# Exploring a minibinder against flavin-dependent thymidylate synthase

The binder covers a patch of helices and loops on flavin-dependent thymidylate synthase from Tropheryma whipplei, where hydrophobic side chains lie among arginines and other polar residues. It is a 73-residue minibinder that meets this surface mainly through two helices.

Target sequence: MFFVMDPVFLSEITVELVKHSASDSDVVFSARVSTLGSFVAVTDCLSNRDIGLITFLMRERHGSPFEHSHMTFRISAPIFVFREFMRHRIASYNEESGRYKNLDPVFYIPDEKRKLVQIGAPGAYKFEEGTSEQYGLLIEEMKELSLAAYDTYKRLLACGIAREVARMILPLNLYSTMYVTINARSLMNFLSVRTSRANSAFHSYPQREIELCADRIEEIWKGLMPETHAAFEKQGRVAP

Starting binder: SEYKYKKPSSDASEEEKYKQMKEFYDKKQEIMEDDDYSDEDKKEALESFDKMLDYFFGDGDNDEDEEFPLPKK

Here is the predicted structure of the unmutated complex.
Amino acid sequence: MFFVMDPVFLSEITVELVKHSASDSDVVFSARVSTLGSFVAVTDCLSNRDIGLITFLMRERHGSPFEHSHMTFRISAPIFVFREFMRHRIASYNEESGRYKNLDPVFYIPDEKRKLVQIGAPGAYKFEEGTSEQYGLLIEEMKELSLAAYDTYKRLLACGIAREVARMILPLNLYSTMYVTINARSLMNFLSVRTSRANSAFHSYPQREIELCADRIEEIWKGLMPETHAAFEKQGRVAP
Amino acid sequence: SEYKYKKPSSDASEEEKYKQMKEFYDKKQEIMEDDDYSDEDKKEALESFDKMLDYFFGDGDNDEDEEFPLPKK
């Protein structure tokens, strides 16, 4: 008996913190342990000296103290987002396997506010809203092809074709789940490339869907390491 | 012998303060990574850096004559 879930079309990308060992105190501890070689008390309360040390290390681009804070995220997003995400090599990734279970018919469609039209020249590209006709065409075609691909996937499985072969015909907007373990320094490199803010020292042009992931990750990280995040902001969102 | 870093005046720009902190930090790291320095020299370097951090970030005691010593070889 094959899976009978009705196809689902979503515009939402979700990020959940699974576990972490990350705090501003860990940055202070890491910076002091390597230099002191002696007992250093770790507390939940940061002194002005501690905050100053984090700020100094960030400004002077001393990255190693930030490499000892780790976070694991579970991300639900379309496959094309994970292809962009995995370009960030200093992280550990485990993606949901389509080799050992049937894939659910959950597909990404952009919401109406997603800018669809790229204009400009190399080095100066920007996105603008599409017309209602452009959006309607995009959604109609994406839904039609996603449904047809999933029907074919089910037929191939019913004929006894292996999951890893049958999945080859599924589109890139299919949702999957990925676990990412990343340290705070690597996270700051990711955020500097995959977000853009008015105070960013360098301009980036992330694809909107991975930017949505990055925005959600940043909010979680800010809650875990608020002084480190504040220092990152002060330095123009440049990783140490 | 030792290096003696004088604290900048309270009127120093933020850039000048960070430049001086960087120069101090770099010399401190050289000391910490060099096995020819004694454990006592390395401890003195760490204590001096903590004093510098307290001066810049620890609510601003403005002692113009305070120095932050670092040992020389």
């Amino acid at each position: 008996m094959f899976f009978v879930m009705d196809p689902v079309f979503l515009s939402e990308i979700t990020v959940e913190l699974v576990k972490h060992s990350a705090s501003d105190s860990d940055v202070v501890f890491s910076a002091r342990v390597s230099t002191l070689g002696s007992f250093v008390a770790v507390t939940d309360c940061l002194s002005n000296r501690d905050i100053g040390l984090i700020t100094f290390l960030m400004r002077e681009r001393h990255g190693s103290p930030f490499e000892h804070s780790h976070m694991t995220f579970r991300i639900s997003a379309p496959i094309f987002v994970f292809r962009e995400f995995m370009r960030h090599r200093i992280a550990s990734y485990n993606e949901e396997s389509g080799r050992y279970k049937n894939l659910d018919p959950v597909f990404y469609i952009p919401d109406e506010k997603r800018k669809l039209v790229q204009i400009g020249a190399p080095g100066a590209y920007k996105f603008e809203e599409g017309t209602s006709e452009q959006y309607g065409l995009l959604i109609e075609e994406m839904k039609e092809l996603s449904l047809a691909a999933y029907d074919t996937y089910k037929r191939l499985l019913a004929c006894g074709i292996a999951r890893e072969v049958a999945r080859m015909i599924l589109p890139l907007n299919l949702y999957s789940t990925m676990y990412v373990t990343i340290n705070a320094r690597s996270l700051m490199n990711f955020l500097s490339v995959r977000t853009s803010r008015a105070n960013s020292a360098f301009h980036s042009y992330p694809q909107r869907e991975i930017e949505l992931c990055a925005d959600r990750i940043e909010e979680i990280w800010k809650g875990l390491m608020p002084e480190t995040h504040a220092a990152f902001e002060k330095q123009g969102r440049v990783a140490p | 012998s030792e290096y003696k870093y004088k604290k900048p005046s309270s009127d120093a720009s933020e850039e000048e303060k960070y430049k001086q902190m960087k120069e101090f930090y770099d010399k401190k790291q050289e000391i910490m990574e060099d096995d020819d320095y004694s454990d006592e020299d390395k401890k003195e370097a760490l204590e001096s850096f903590d004093k510098m951090l307290d001066y810049f970030f620890g609510d601003g005691d403005n002692d113009e004559d305070e120095e932050f010593p670092l040992p020389k070889k």

All structures and binding outcomes here are computed, and none has been checked by experiment. Each round makes swaps in the current lead, initially the starting binder, and is judged against it.

## Round 1

Binder Tyr18, in helix 1, rests against target Phe56 and Arg59, while binder Tyr55, in helix 2, has no steady contact. Would you keep the Y18D/Y55F variant or drop it?

Drop it; predicted binding suffers, and no reliable pose emerges. Trading a packed ring for a short acid is the likelier cause, though the swaps are not separated.

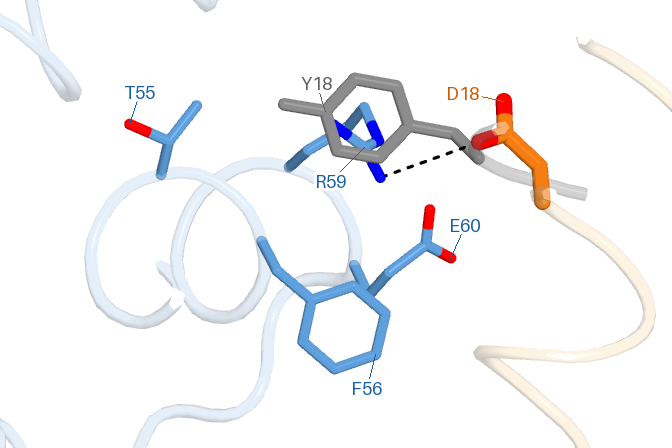
Y18D beside target Thr55, Phe56, Arg59 and Glu60, with the old side chain gray, the new one orange and target residues blue. Only one of the repeated predictions is pictured each time, with dashes for its possible hydrogen bonds; the text follows the consensus of the predictions, so the two can differ.

## Round 2

Asp59, in a binder loop, hydrogen-bonds to target Asn48. Does D59H impair binding?

Yes, predicted binding is severely impaired, and the binder's placement becomes uncertain. One hydrogen bond seems too little to explain so large a drop.

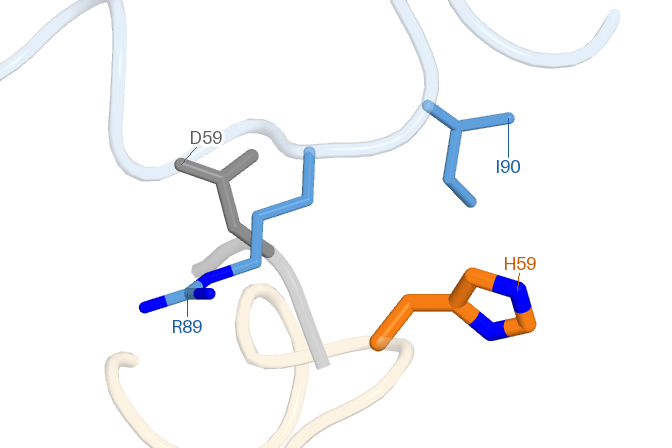
D59H with target Arg89 and Ile90, the old binder overlaid on the new pose.

## Round 3

Binder Met32, in helix 1, lies against target Thr35. Is M32I predicted to strengthen or weaken binding?

It is predicted to weaken it, leaving no convincing pose. Branched isoleucine may fit this target loop less readily than flexible methionine.

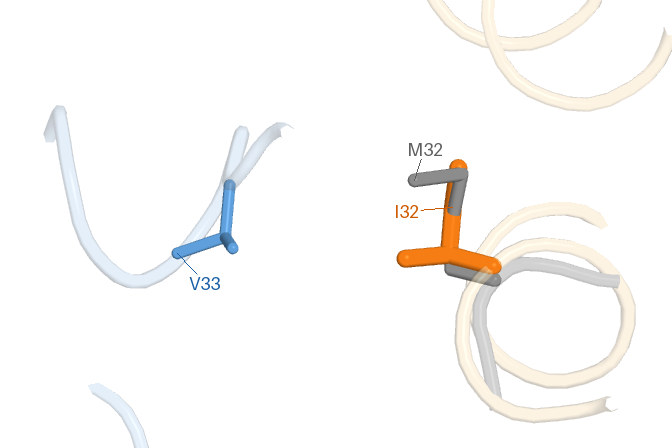
M32I with target Val33, the old binder overlaid on the new pose.

## Round 4

Binder Glu15, in helix 1, grazes target Arg59, and binder Phe49, in helix 2, meets target Phe56. Would you keep E15Y/F49Y or drop it?

Drop it; modelled binding suffers and the docking is uncertain. The added hydroxyl at position 49 may suit a hydrophobic contact poorly, but either swap could be responsible.

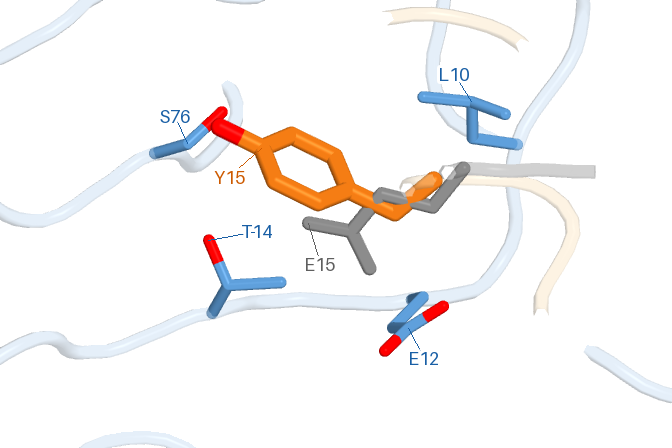
E15Y with target Leu10, Glu12, Thr14 and Ser76, the old binder overlaid on the new pose.

## Round 5

Does E15Q, which changes only the binder glutamate grazing target Arg59, impair binding?

Yes, predicted binding is impaired, with no dependable pose. Glutamine keeps the shape but removes the charge, so attraction to the arginine may matter more than the light contact suggests.

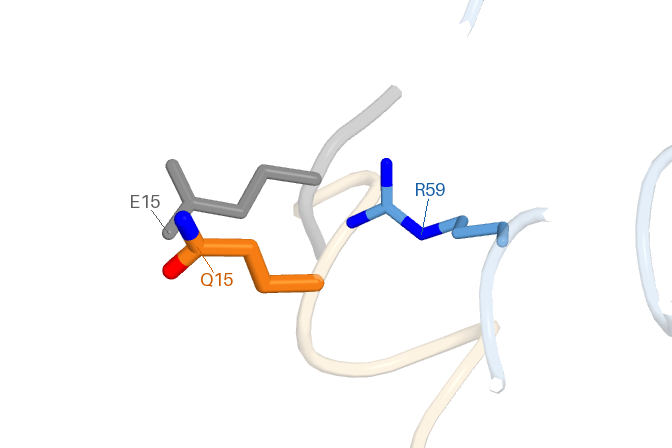
E15Q beside target Arg59.

## Round 6

Binder Leu53, in helix 2, nestles against the target's Arg49 and Leu53. Is L53W predicted to strengthen or weaken binding?

It is predicted to weaken it greatly, and the binder cannot be placed reliably. Tryptophan's double ring is probably an awkward fit where leucine sits comfortably.

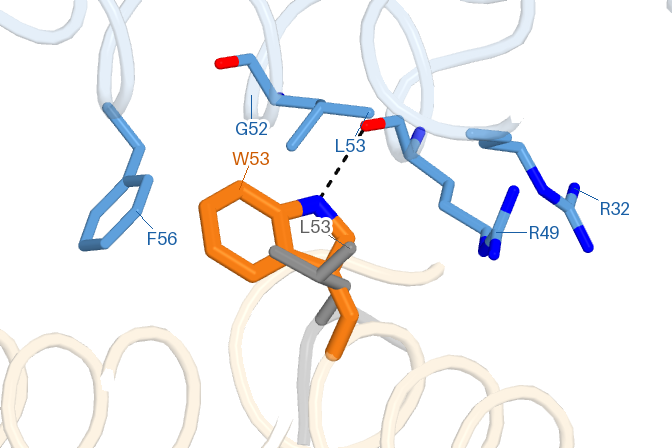
L53W among target Arg32, Arg49, Gly52, Leu53 and Phe56.

## Round 7

In binder helix 1, Tyr18 touches target Phe56 and Arg59, and Lys22 touches target Glu60. Binder Phe57, in helix 2, covers target Gly52. Would you keep Y18E/K22Q/F57S or drop it?

Drop it; computed binding suffers badly, with no trustworthy pose. Removing two rings probably strips away much hydrophobic packing, though no single swap can be blamed.

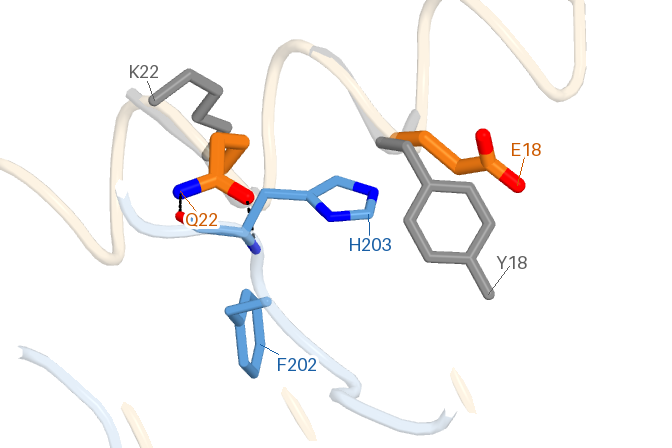
Y18E/K22Q with target Phe202 and His203, the old binder overlaid on the new pose.

## Round 8

Binder Tyr25, in helix 1, sits against target Phe56 and His62. Does Y25V impair binding?

Yes, predicted binding falls sharply and the pose becomes doubtful. Valine is probably too short to reach both target rings.

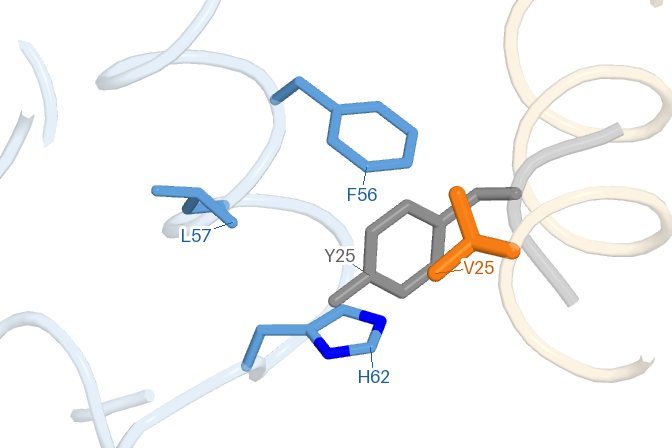
Y25V beside target Phe56, Leu57 and His62.

## Round 9

Binder Tyr18 contacts target Phe56 and Arg59, while the binder's Lys28 (helix 1) and Ser48 (helix 2) have no steady partners. Is Y18N/K28F/S48N predicted to strengthen or weaken binding?

Neither; predicted binding stays about the same, and the starting binder remains the current lead. Binder Asn18 hydrogen-bonds to target Arg59, and binder Phe28 brushes target Ala31 and Arg32. The pose shifts, giving the backbone of binder Met32 hydrogen bonds to target Ser34 and Thr35, while binder Asp50 and Asp59 lose their links to target Arg49 and Asn48, respectively. Gains and losses may cancel.

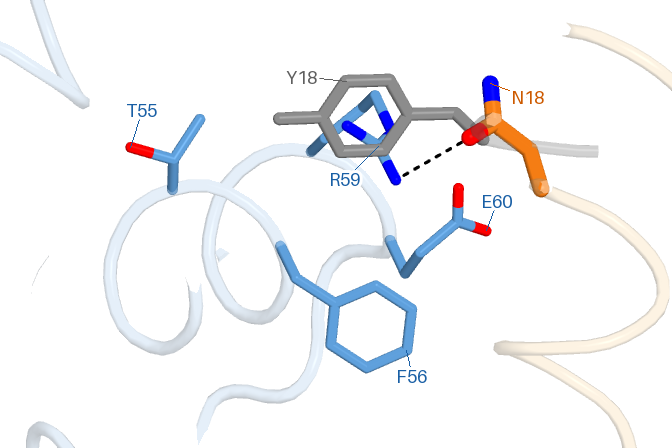
Y18N beside target Thr55, Phe56, Arg59 and Glu60.

## Round 10

Binder Lys22 leans on target Glu60, whereas the binder's Tyr5 (strand) and Ser10 (loop) make no lasting contact. Would you keep Y5F/S10K/K22D or drop it?

Keep it; predicted binding improves greatly, making this the current lead. Binder Asp22 hydrogen-bonds to target His62 and touches target Phe56 and Glu60, despite sharing the latter's charge. Binder Lys28 gains a hydrogen bond to the backbone of target Ala31, and binder Asp59 loses its bond to target Asn48. The histidine contact is a plausible reason, but the other two swaps, though still off the interface, may contribute.

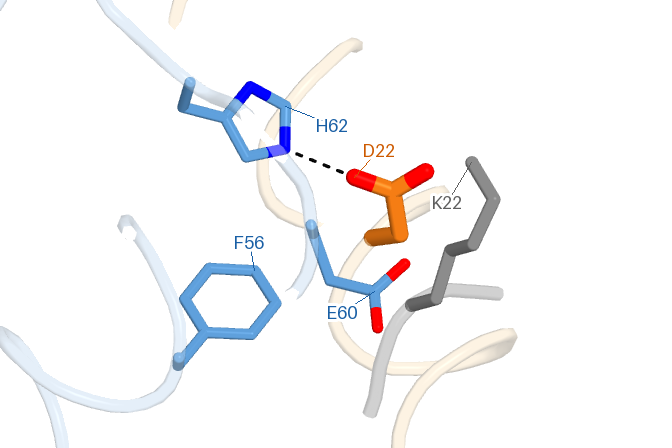
K22D beside target Phe56, Glu60 and His62.

## Round 11

In binder helix 1, Lys28 bonds to the backbone of target Ala31, and Glu33 has no steady partner. Does K28Y/E33K impair binding?

No, it improves predicted binding, and both swaps carry forward. Binder Tyr28 lies along target Arg32 and hydrogen-bonds to its backbone, while binder Lys33 skims target Ser34. Tyrosine may help by combining packing with a polar bond, although it is not tested alone.

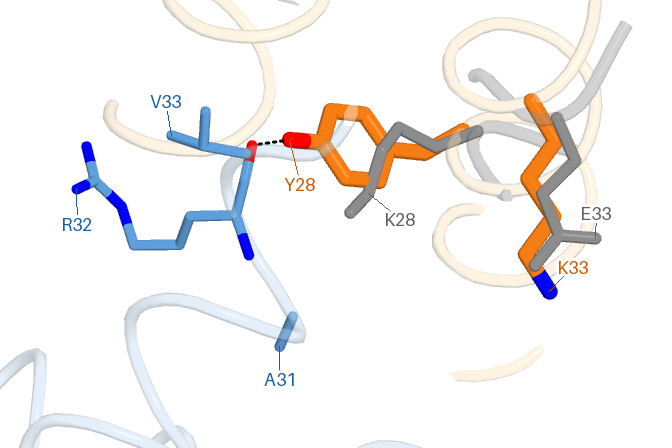
K28Y/E33K beside target Ala31, Arg32 and Val33.

## Round 12

Ser1, at the binder's loop-like tip, has no steady target contact. Is S1G predicted to strengthen or weaken binding?

Neither; predicted binding hardly moves, and the swap is set aside. Glycine finds no partner either, and contacts gained elsewhere with target Thr35 and Phe39 bring no clear benefit.

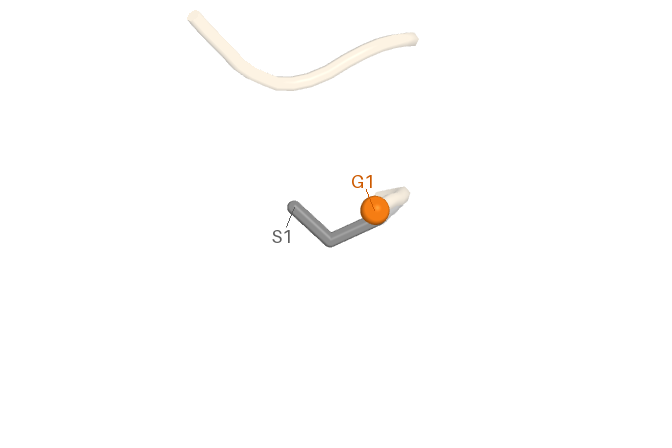
S1G, with no target residue near enough to draw.

## Round 13

Binder Asp39, in helix 2, just reaches target Leu36. Would you keep D39L or drop it?

Either way; modelled binding barely shifts, so the current lead stays. Leucine touches the same residue just as lightly, probably too little to profit from being hydrophobic.

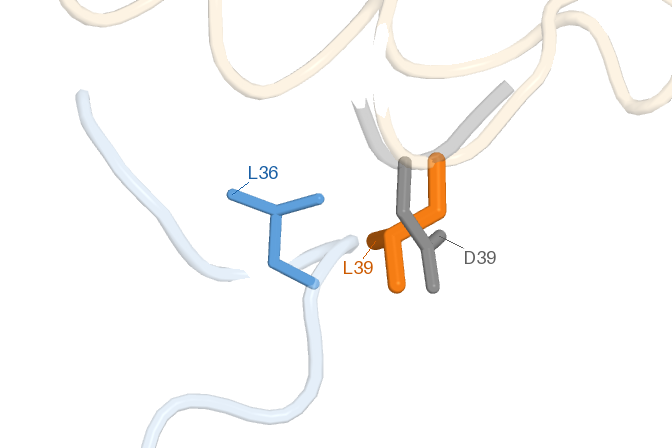
D39L beside target Leu36.

## Round 14

Binder Gln20, in helix 1, makes no lasting contact with the target. Does Q20F impair binding?

No, predicted binding improves slightly, and the swap is kept. Binder Phe20 has no steady partner either, although binder Asp59 regains its bond to target Asn48. The contacts offer no direct explanation.

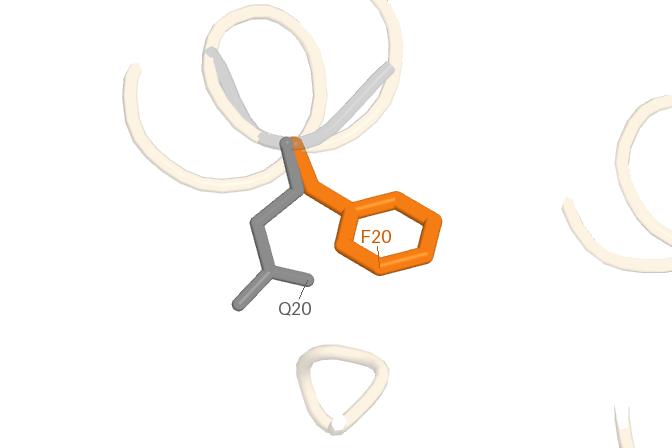
Q20F, with no target residue near enough to draw.

## Round 15

Binder Lys33 skims target Ser34, and binder Lys42, in helix 2, hydrogen-bonds to target Thr35 and touches target Leu36. Is K33L/K42V predicted to strengthen or weaken binding?

It is predicted to strengthen it slightly, and becomes the current lead. Binder Leu33 settles on target Thr35, and binder Val42 on target Ser34 and Phe39. Binder Met32 gains a backbone-to-backbone bond with target Thr35, binder Tyr28 switches its bond to target Ala31, and the bond to target Asn48 disappears again. Compact hydrophobic side chains may fit this target loop more snugly than lysines.

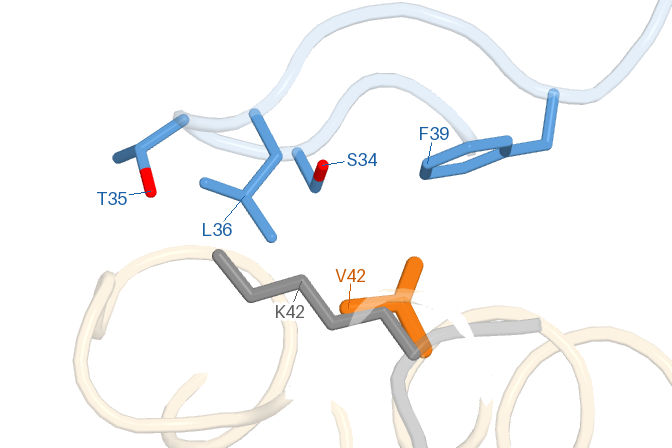
K42V beside target Ser34, Thr35, Leu36 and Phe39.

## Round 16

Binder Phe57 now covers target Gly52 and Phe56. Would you keep F57Q or drop it?

Drop it; predicted binding suffers heavily, and no credible pose remains. Glycine, lacking a side chain, probably leaves a hollow that a flat hydrophobic ring fills better than polar glutamine.

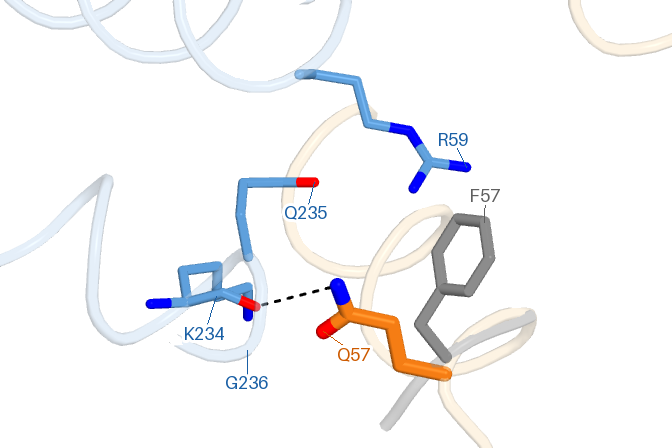
F57Q with target Arg59, Lys234, Gln235 and Gly236, the old binder overlaid on the new pose.

## Round 17

Binder Tyr18 spans target Phe56, Arg59 and Glu60, and binder Tyr28 bonds to the backbone of target Ala31. Does Y18Q/Y28T impair binding?

Yes, computed binding is far weaker and the placement unreliable. Round 9 tolerates losing the ring at position 18 while adding one at 28, so having neither may be the problem, though the backgrounds differ.

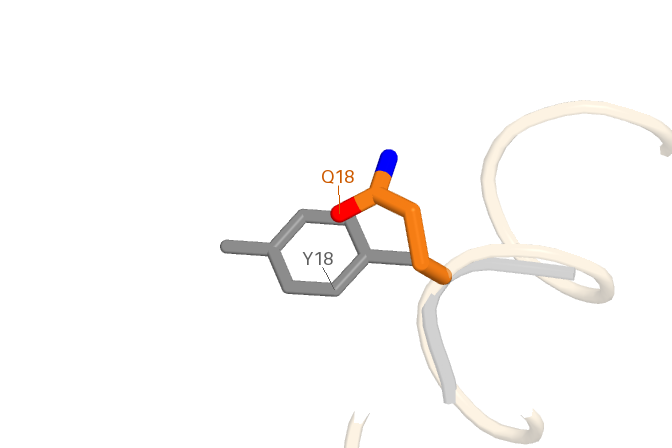
Y18Q, the old binder overlaid on the new pose, with no target residue near enough to draw.

## Round 18

Binder Leu33 rests on target Thr35, and binder Leu53 on target Arg49 and Leu53. Is L33N/L53W predicted to strengthen or weaken binding?

It is predicted to weaken it. Binder Asn33 only grazes target Thr35, and binder Met32 loses its backbone bond there. Unlike in round 6, binder Trp53 finds a place, touching target Leu53 and Phe56 but leaving target Arg49. Looser loop packing, the bulky ring or both could account for the loss.

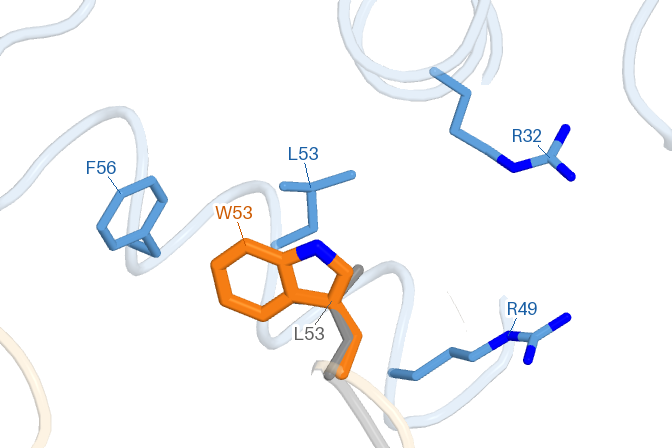
L53W among target Arg32, Arg49, Leu53 and Phe56.

## Round 19

Binder Glu14, in helix 1, brushes target Arg59, and binder Leu53 still meets target Arg49 and Leu53. Would you keep E14D/L53Y or drop it?

Drop it; predicted binding suffers greatly, with no dependable pose. Together with the tryptophan variants, this suggests that large rings suit binder position 53 poorly, though E14D may share the blame.

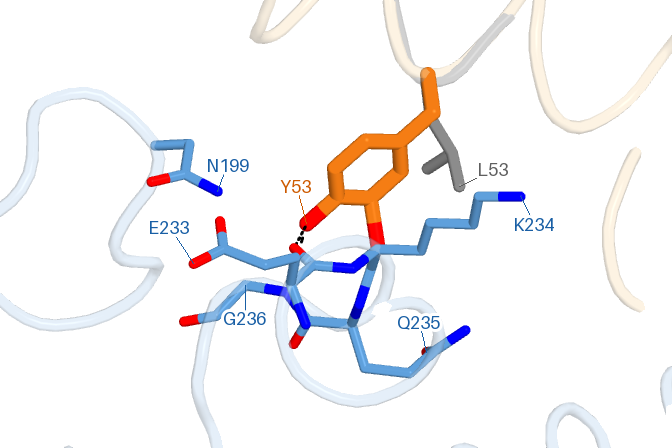
L53Y with target Asn199 and Glu233 through Gly236, the old binder overlaid on the new pose.

## What does this target want from a binder?

The best design comes from round 15 and carries Y5F/S10K/Q20F/K22D/K28Y/E33L/K42V. Its interface is modelled with confidence, and its predicted binding is far better than the starting binder's.

Final binder: SEYKFKKPSKDASEEEKYKFMDEFYDKYQEIMLDDDYSDEDVKEALESFDKMLDYFFGDGDNDEDEEFPLPKK

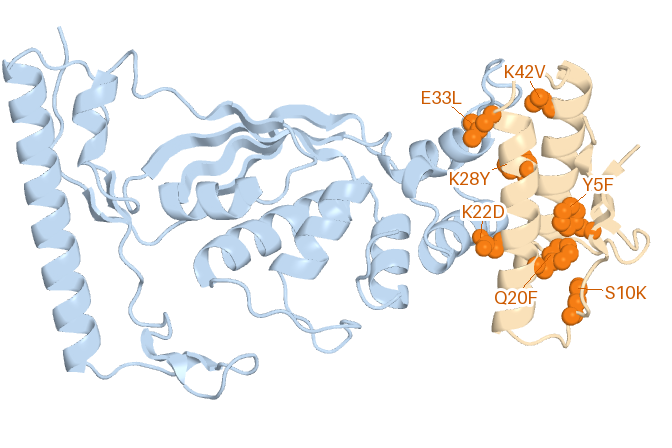
The final complex, with the target pale blue, the binder pale orange and side chains that differ from the start as orange spheres.

The predictions favor a hydrophobic core around target Gly52, Leu53 and Phe56. Single swaps support aromatic rings at binder Tyr25 and Phe57, and a moderately sized aliphatic side chain at binder Leu53. Binder Tyr18 and Phe49 extend this core, with evidence only from combined swaps.

Around the core, they favor binder Glu15 near target Arg59 and, as parts of combined changes, binder Asp22 bonding to target His62 and binder Tyr28 reaching the target backbone. Binder Asp50 forms salt bridges with target Arg32 and Arg49, and binder Asp54 with the latter, though neither acid is varied. Against the target loop from Ser34 to Phe39, the predictions favor flexible binder Met32 and, slightly, the pair Leu33 and Val42.

The binder changes they disfavor are large rings at position 53, valine at 25, polar residues at 57, isoleucine at 32, histidine at 59, losing the charge at 15, and removing the rings at 18 and 28 together.